Scientist: The target is a lipid/polyisoprenoid-binding YceI-like domain-containing protein from Bacteroidota.

Target sequence: MKKTVLILALVTVTGAVFAQRKTTTSAVVAFDASTAIDALPKAENKTVIAALDTKTGSVAFEANVKNFAFSNPTIQEHFNGEKWLNSDQFPTFSFKGNIVNLSAVDLSKDGTYKVDVDGKLSVKGKEQALKTPATLVVKNGVITATSNFSFKLADFGISGAPIEGGKVAKEPKVTVSADFK

Starting minibinder: SEAKERMTIPELAKEIDFLERLIIMLRDMVAGTGDGEAEASPKVQVKQVRAVIRRLKAIKARKEAQ

Computed backbone of the complex, before any changes:
Amino acid sequence: MKKTVLILALVTVTGAVFAQRKTTTSAVVAFDASTAIDALPKAENKTVIAALDTKTGSVAFEANVKNFAFSNPTIQEHFNGEKWLNSDQFPTFSFKGNIVNLSAVDLSKDGTYKVDVDGKLSVKGKEQALKTPATLVVKNGVITATSNFSFKLADFGISGAPIEGGKVAKEPKVTVSADFK
Amino acid sequence: SEAKERMTIPELAKEIDFLERLIIMLRDMVAGTGDGEAEASPKVQVKQVRAVIRRLKAIKARKEAQ
Repeated sequence: MKKTVLILALVTVTGAVFAQRKTTTSAVVAFDASTAIDALPKAENKTVIAALDTKTGSVAFEANVKNFAFSNPTIQEHFNGEKWLNSDQFPTFSFKGNIVNLSAVDLSKDGTYKVDVDGKLSVKGKEQALKTPATLVVKNGVITATSNFSFKLADFGISGAPIEGGKVAKEPKVTVSADFK
Repeated sequence: SEAKERMTIPELAKEIDFLERLIIMLRDMVAGTGDGEAEASPKVQVKQVRAVIRRLKAIKARKEAQ
């Protein structure tokens, strides 16, 4: 009984106390590096942590690299390998940024809002600026955020024969979704 | 719920790790800003997350002792 109440108490307290800073531990990030000749370099991570401050517009995401699931386990092993993401040394992808047009929306009211998010994406120990539009759907205090962007693997020092040979896209497409509560 | 009481040792470890990382994220978001506001204080939110972590660690420790 105490253990069940403990888990529920966190959720309840988060909803009541943290109206300003909403969080999730189950955000979804997917990337698609497929090409005309190889559809397999795609992965999804459904256990991404994230937080959004609805007063300041500060937003952060952190994804464990080993939690990206590929349909092919050999590709997943290579993805985590020293020649690619080297996830033993660089275990996370992260983003820190801000909603730049927060004053143009009212996140206390239900509705659909289009915003711009500026920040820095960190991959494999390197940091790059990222500006991406996002859609925020507010309903009953839950903010569902979605965004799509791409990035260049070379900007993070990621290269290799699969990219040069056209089997892995040089600029993977990324989709992000998160239910902030 | 009762489902969370039946979490395995690896599942508990994973949840503890996620919550610890969430604390770091929350503290970083308010660094250099007005973190003294009472109703939205990150200190209160962090304290409550730490209380959950402590209880999950206690559950995990009891399972490991069995």

All structures and outcomes discussed here are computed rather than measured.

How does L56I/R62Y, in the binder's third helix, compare with the start?

Colleague: It underperforms in silico, so the start remains the baseline. Binder Leu56 only grazes target Leu6, and binder Arg62 has no stable partner. The variant cannot be placed reliably on the target, and such sparse contacts don't explain why.

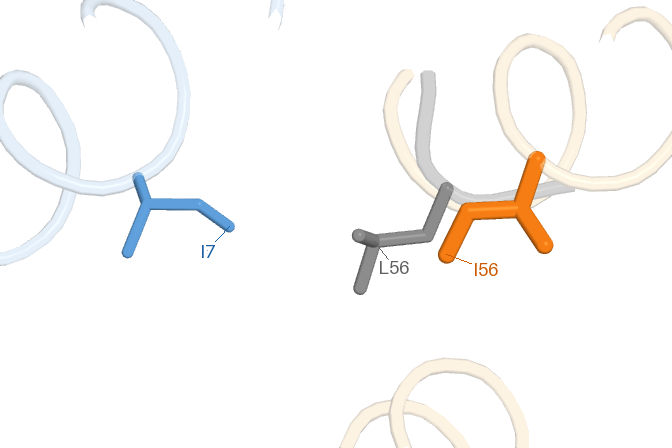
L56I is laid onto the baseline pose near target Ile7, with the old side chain gray, the new one orange and target residues blue. Here and below, any dashes link polar atoms that lie close in one sampled model; some don't hold up in repeat predictions, and the text doesn't count them.

Scientist: What about K4R in the first helix, together with P42A in the third?

Colleague: That variant comes out ahead in the prediction and becomes the baseline. Neither Lys4 nor Arg4 engages the target steadily. Binder Pro42 rests against target Arg21, whereas Ala42 hardly reaches it. The pose shifts, and binder Ser41 and Gln45 gain hydrogen bonds to that arginine. Removing the rigid proline may let its neighbors settle into place, though neither mutation is tested alone.

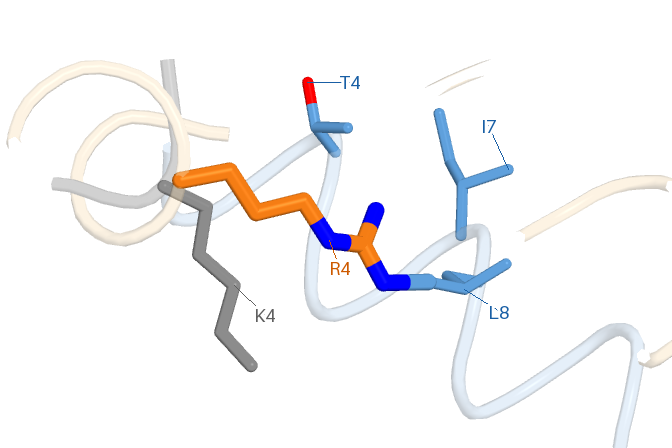
K4R is shown with target Thr4, Ile7 and Leu8.

Scientist: How does R4E fare alongside K14Q, in the second helix?

Colleague: The pair is superior by the score, and both are carried forward. Binder position 4 still has no lasting contact, while Gln14 brushes target Thr47, where Lys14 had no regular partner. In the shifted pose, binder Glu15 gains a hydrogen bond to target Thr25, and binder Met25 loses contact with target Glu62. Less positive charge may suit this lysine-rich target, but the two mutations' contributions can't be separated.

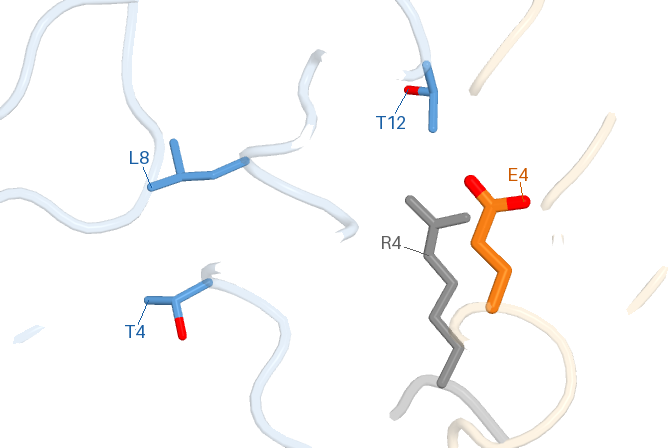
R4E appears with target Thr4, Leu8 and Thr12.

Scientist: What happens with R21Y/A42H, in the second and third helices?

Colleague: The modelled interface deteriorates sharply, and the baseline stays. Binder Arg21 lies against target Ile49 and forms a salt bridge with target Glu62, while binder Ala42 just skims the target's own Arg21. The variant has no dependable pose. Tyrosine cannot supply the positive charge for that bridge, which is a plausible cause, although the bulkier His42 may contribute.

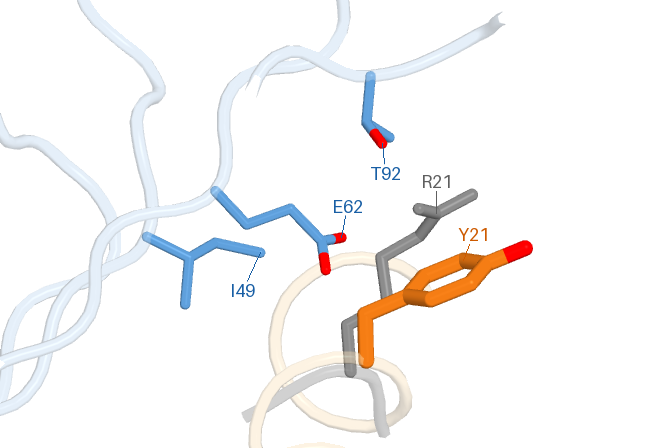
R21Y is overlaid on the baseline pose beside target Ile49, Glu62 and Thr92.

Scientist: And M29Q in the second helix, with R55H in the third?

Colleague: It comes out far behind in the prediction. Binder Met29 nestles against target Ala51, Leu52, Asp53 and Ser58, on the strands, whereas binder Arg55 makes no consistent contact. No trustworthy placement emerges for the variant. Glutamine is about as long as methionine, but its amide is costly to bury without hydrogen bonds. That makes Gln29 the likelier culprit, without excluding His55.

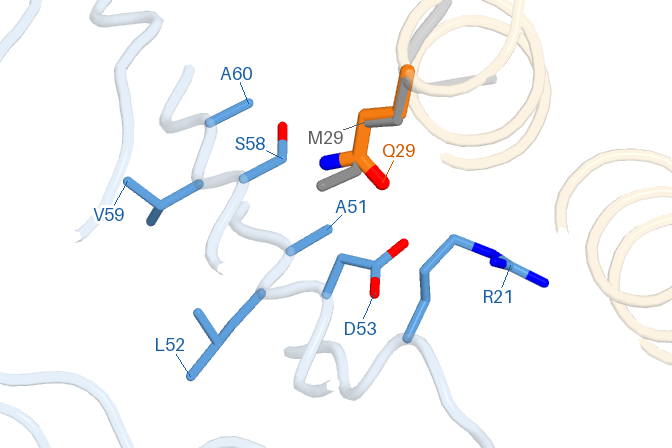
M29Q is laid onto the baseline pose among target Arg21, Ala51, Leu52, Asp53 and Ser58.

Scientist: What does A3K do in the first helix?

Colleague: It is about level by the score, so Ala3 stays. Binder Ala3 touches target Leu6, and Lys3 finds no steady partner. Losing that small hydrophobic contact appears to cost little.

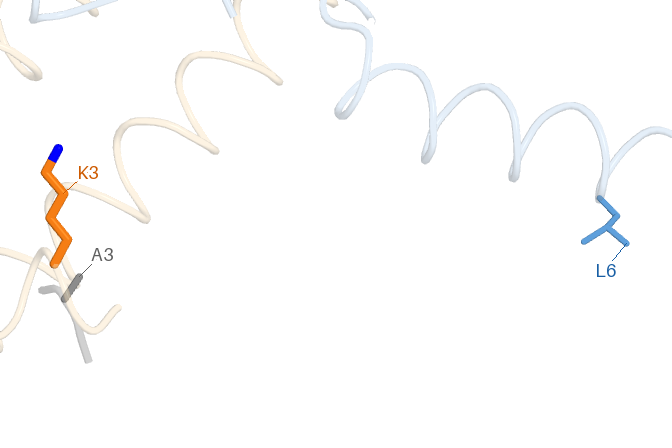
A3K is shown beside target Leu6.

Scientist: How about R21E on its own?

Colleague: It underperforms badly in silico and is dropped. Binder Arg21 offers a positive charge to target Glu62 and a long side chain to target Ile49. Glutamate is shorter and would set one negative charge against another. The variant's pose is too uncertain to show that repulsion, but this single mutation does establish that the prediction is sensitive to binder position 21.

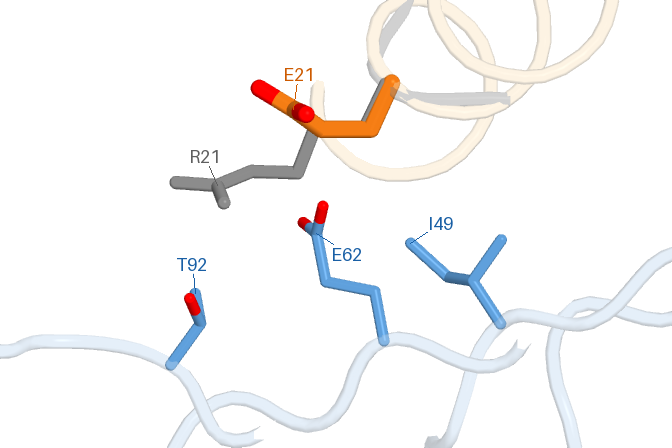
R21E is superimposed on the baseline pose with target Ile49, Glu62 and Thr92.

Scientist: And M29T by itself?

Colleague: It is far inferior by the score, so Met29 stays. The variant cannot be positioned with confidence. Threonine is short, polar and branched near the backbone, so it probably cannot cover target Ala51, Leu52, Asp53 and Ser58 as methionine does. It is also less comfortable in a helix.

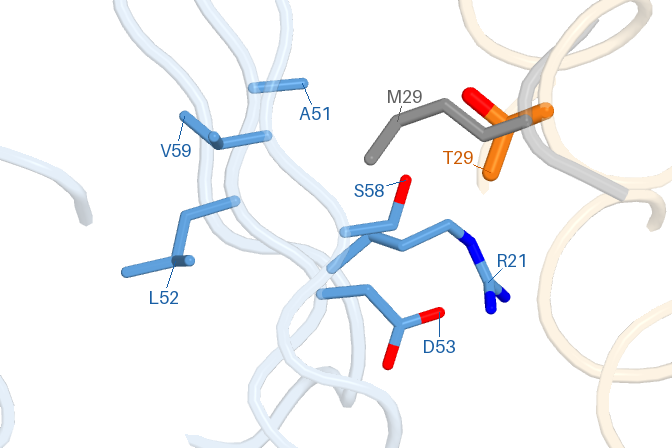
M29T is overlaid on the baseline pose near target Ala51, Leu52, Asp53 and Ser58.

Scientist: What comes of L22F/M29F, both in the second helix?

Colleague: The modelled interface deteriorates greatly, and neither is kept. Binder Leu22 fits against target Thr23 and Ile49, while binder Met29 covers the patch around target Ala51. With the phenylalanines, no reliable arrangement is found. Both positions remain hydrophobic, which suggests that shape matters too: rigid rings may not fit where aliphatic chains do. Either mutation could be responsible.

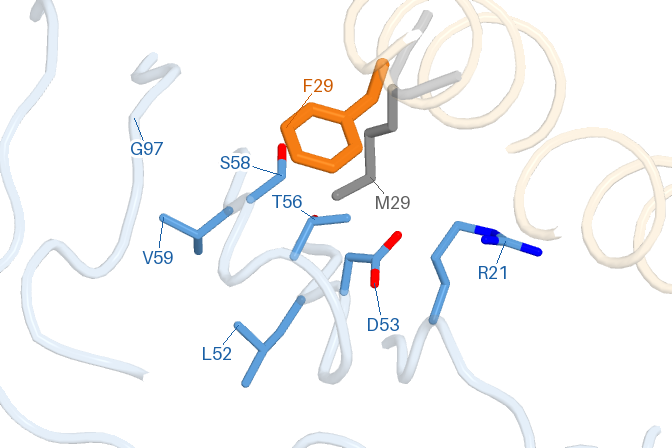
M29F is laid onto the baseline pose among target Arg21, Leu52, Asp53 and Ser58.

Scientist: Where does M7N, in the loop after the first helix, rank?

Colleague: It roughly ties in the prediction, leaving the baseline unchanged. Binder Met7 contacts target Ile7, whereas Asn7 contacts target Leu6. The pose shifts, bringing binder Glu11 against target Lys2 and binder Gln45 against target Arg21, while binder Glu37 forms a salt bridge with target Lys55. These added contacts bring no net advantage.

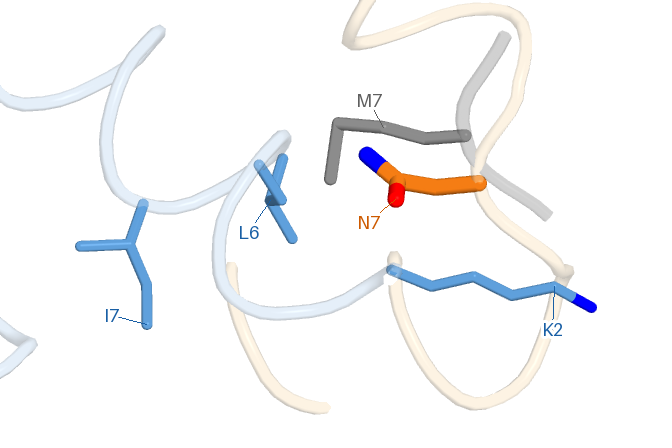
M7N appears with target Lys2, Leu6 and Ile7.

Scientist: What is the effect of F18N, in the second helix?

Colleague: It outperforms the baseline by a wide margin in silico and replaces it. Binder Phe18 lies against target Thr25, Thr47 and Ile49. Asn18 keeps the Thr25 and Ile49 contacts and makes a hydrogen bond to the backbone of Thr47. Nearby, binder Gln14 gains a hydrogen bond to target Asn67 and binder Leu19 meets target Thr25, although binder Arg21 and Leu22 lose touch with target Ile49. The small amide probably suits this threonine-lined spot because it satisfies a backbone polar group, which a phenyl ring cannot do.

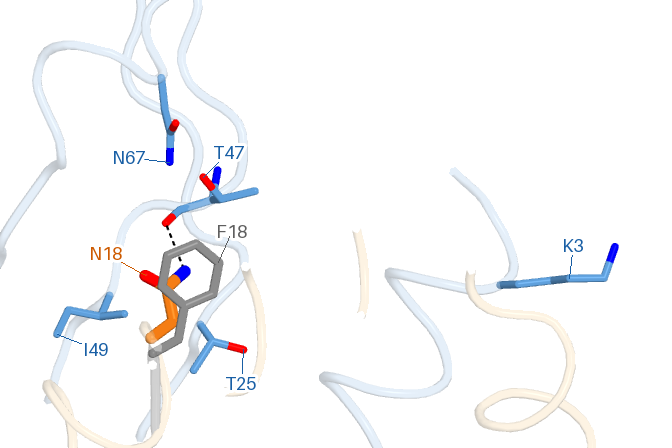
F18N is shown with target Thr25, Thr47, Ile49 and Asn67.

Scientist: How does Q48E, in the third helix, compare?

Colleague: The modelled interface is about as good as before, and Gln48 stays. Binder Gln48 grazes target Thr14, and Glu48 comes just as lightly against target Val13. The position seems too peripheral for the added charge to matter.

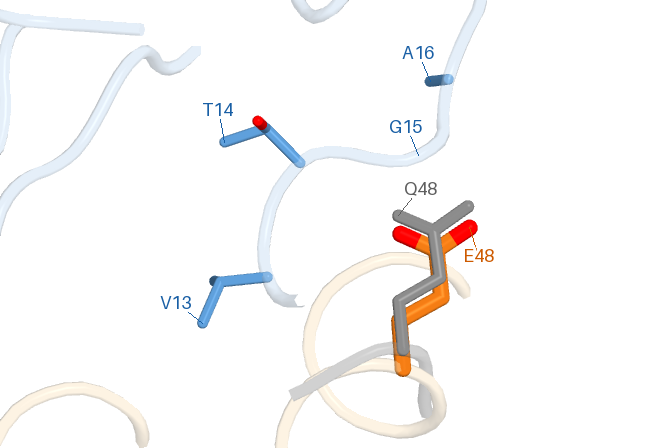
Q48E is drawn with target Val13, Thr14, Gly15 and Ala16.

Scientist: What about E15K/V30Q, toward opposite ends of the second helix?

Colleague: That variant comes out behind in the prediction and is set aside. Binder Glu15 hydrogen-bonds to target Thr25, which Lys15 scarcely reaches. Binder Val30 sits against target Arg21, which Gln30 only brushes. Binder Asn18 and Leu19 also lose their contacts with target Thr25. A new salt bridge from binder Asp35 to target Lys55 apparently fails to compensate, and the loss can't be assigned to one mutation.

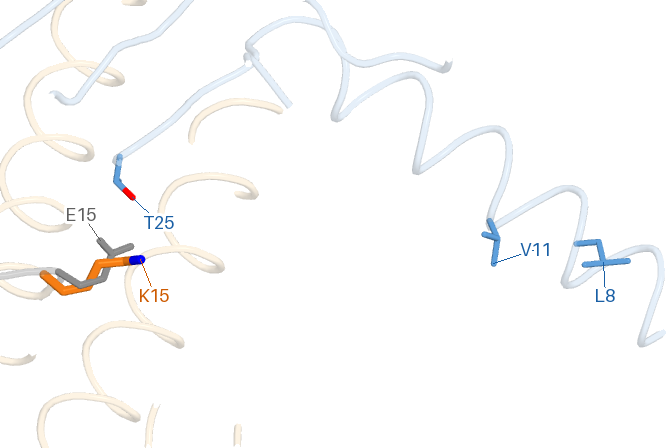
E15K appears with target Leu8, Val11 and Thr25.

Scientist: And R21N with D35Y, in the loop after the second helix?

Colleague: It is inferior by the score, so the baseline holds. Binder Asn21 makes only glancing contact with target Ile49 and Glu62, and the salt bridge is gone. Binder Asp35 lightly touches target Lys55, while Tyr35 has no settled partner. Binder Gln45 gains packing against target Arg21. The missing bridge is an explanation consistent with the other replacements of binder Arg21, though Tyr35 may play a part.

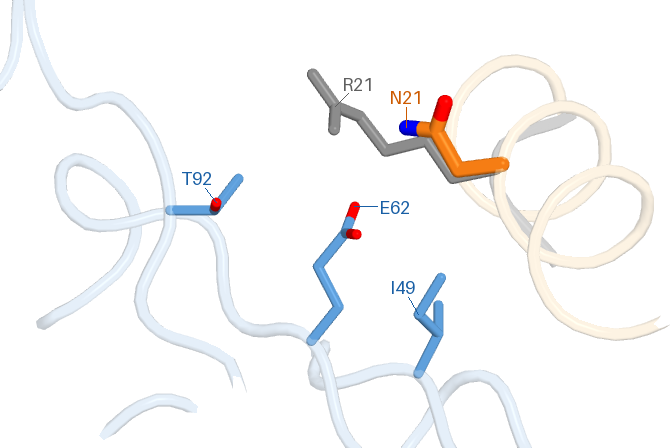
R21N is shown with target Ile49, Glu62 and Thr92.

Scientist: How does A3Y/Q48H, in the first and third helices, turn out?

Colleague: It performs about equally in silico and isn't adopted. Neither Ala3 nor Tyr3 holds a contact here, and His48 gives up the faint one between binder Gln48 and target Thr14. Both binder positions again look tolerant.

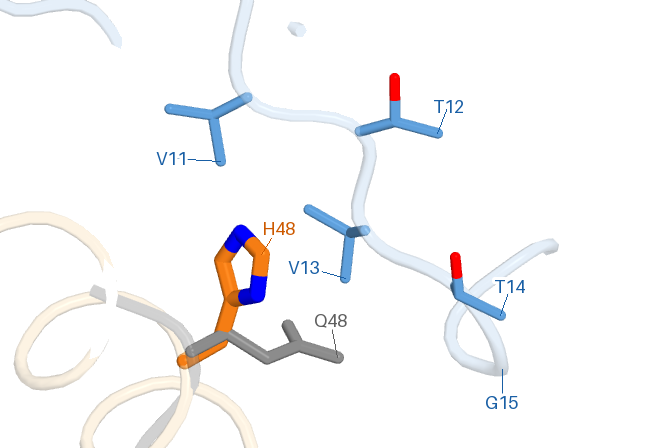
Q48H is drawn with target Val11 through Gly15.

Scientist: What does V49I do in the third helix?

Colleague: It comes out about even in the prediction, so Val49 stays. Binder Val49 has no persistent contact, whereas the larger isoleucine reaches target Val13, and binder Leu26 picks up target Thr23. The contacts don't explain why this extra packing earns nothing.

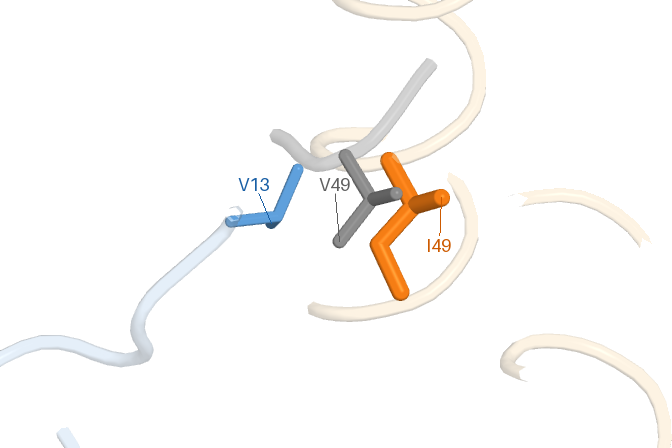
V49I appears beside target Val13.

Scientist: Which design ranks best overall?

Colleague: The one carrying K4E/K14Q/F18N/P42A. It is far superior to the start by the score, and its interface is predicted with confidence.

Its sequence: SEAEERMTIPELAQEIDNLERLIIMLRDMVAGTGDGEAEASAKVQVKQVRAVIRRLKAIKARKEAQ

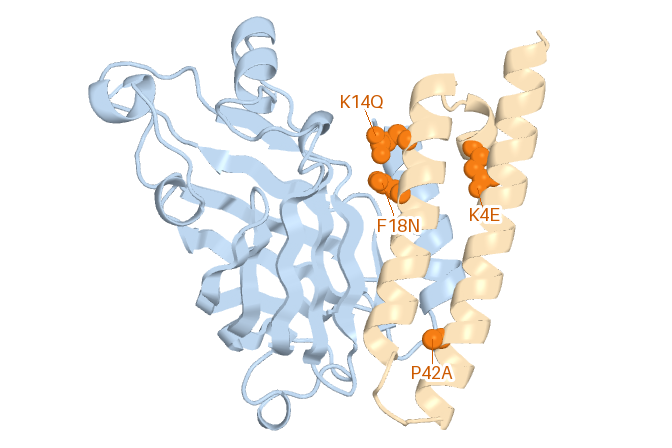
The whole complex shows the target in pale blue and the binder in pale orange, with side chains that differ from the start as orange spheres.

Scientist: So what does this target want from a binder?

Colleague: The predictions favor a helix that lays aliphatic side chains across the target's strands. Binder Met25 covers target Ile49, Ala50, Ala51, Ala60 and Phe61, and binder Met29 covers target Arg21, Ala51, Leu52, Asp53 and Ser58. Binder Leu19 and Leu22 meet target Thr25 and Thr23 respectively, while binder Leu26 and Val30 lean on target Arg21.

Around that core they favor matched polar groups: a small amide at binder position 18 for the backbone of target Thr47, and a long, positive side chain at binder position 21 for target Glu62. Binder Gln14 and Glu15 hydrogen-bond to target Asn67 and Thr25, and binder Ser41 and Gln45 to target Arg21. Single mutations support the choices at binder positions 18, 21 and 29; the others rest on paired mutations or modelled contacts alone.

The predictions argue against reversing or removing the charge of binder Arg21, and against a polar replacement for Met29. They also disfavor the pairs L22F/M29F, E15K/V30Q and L56I/R62Y. The mutations tried at binder positions 3, 7, 48 and 49 make little difference to predicted binding.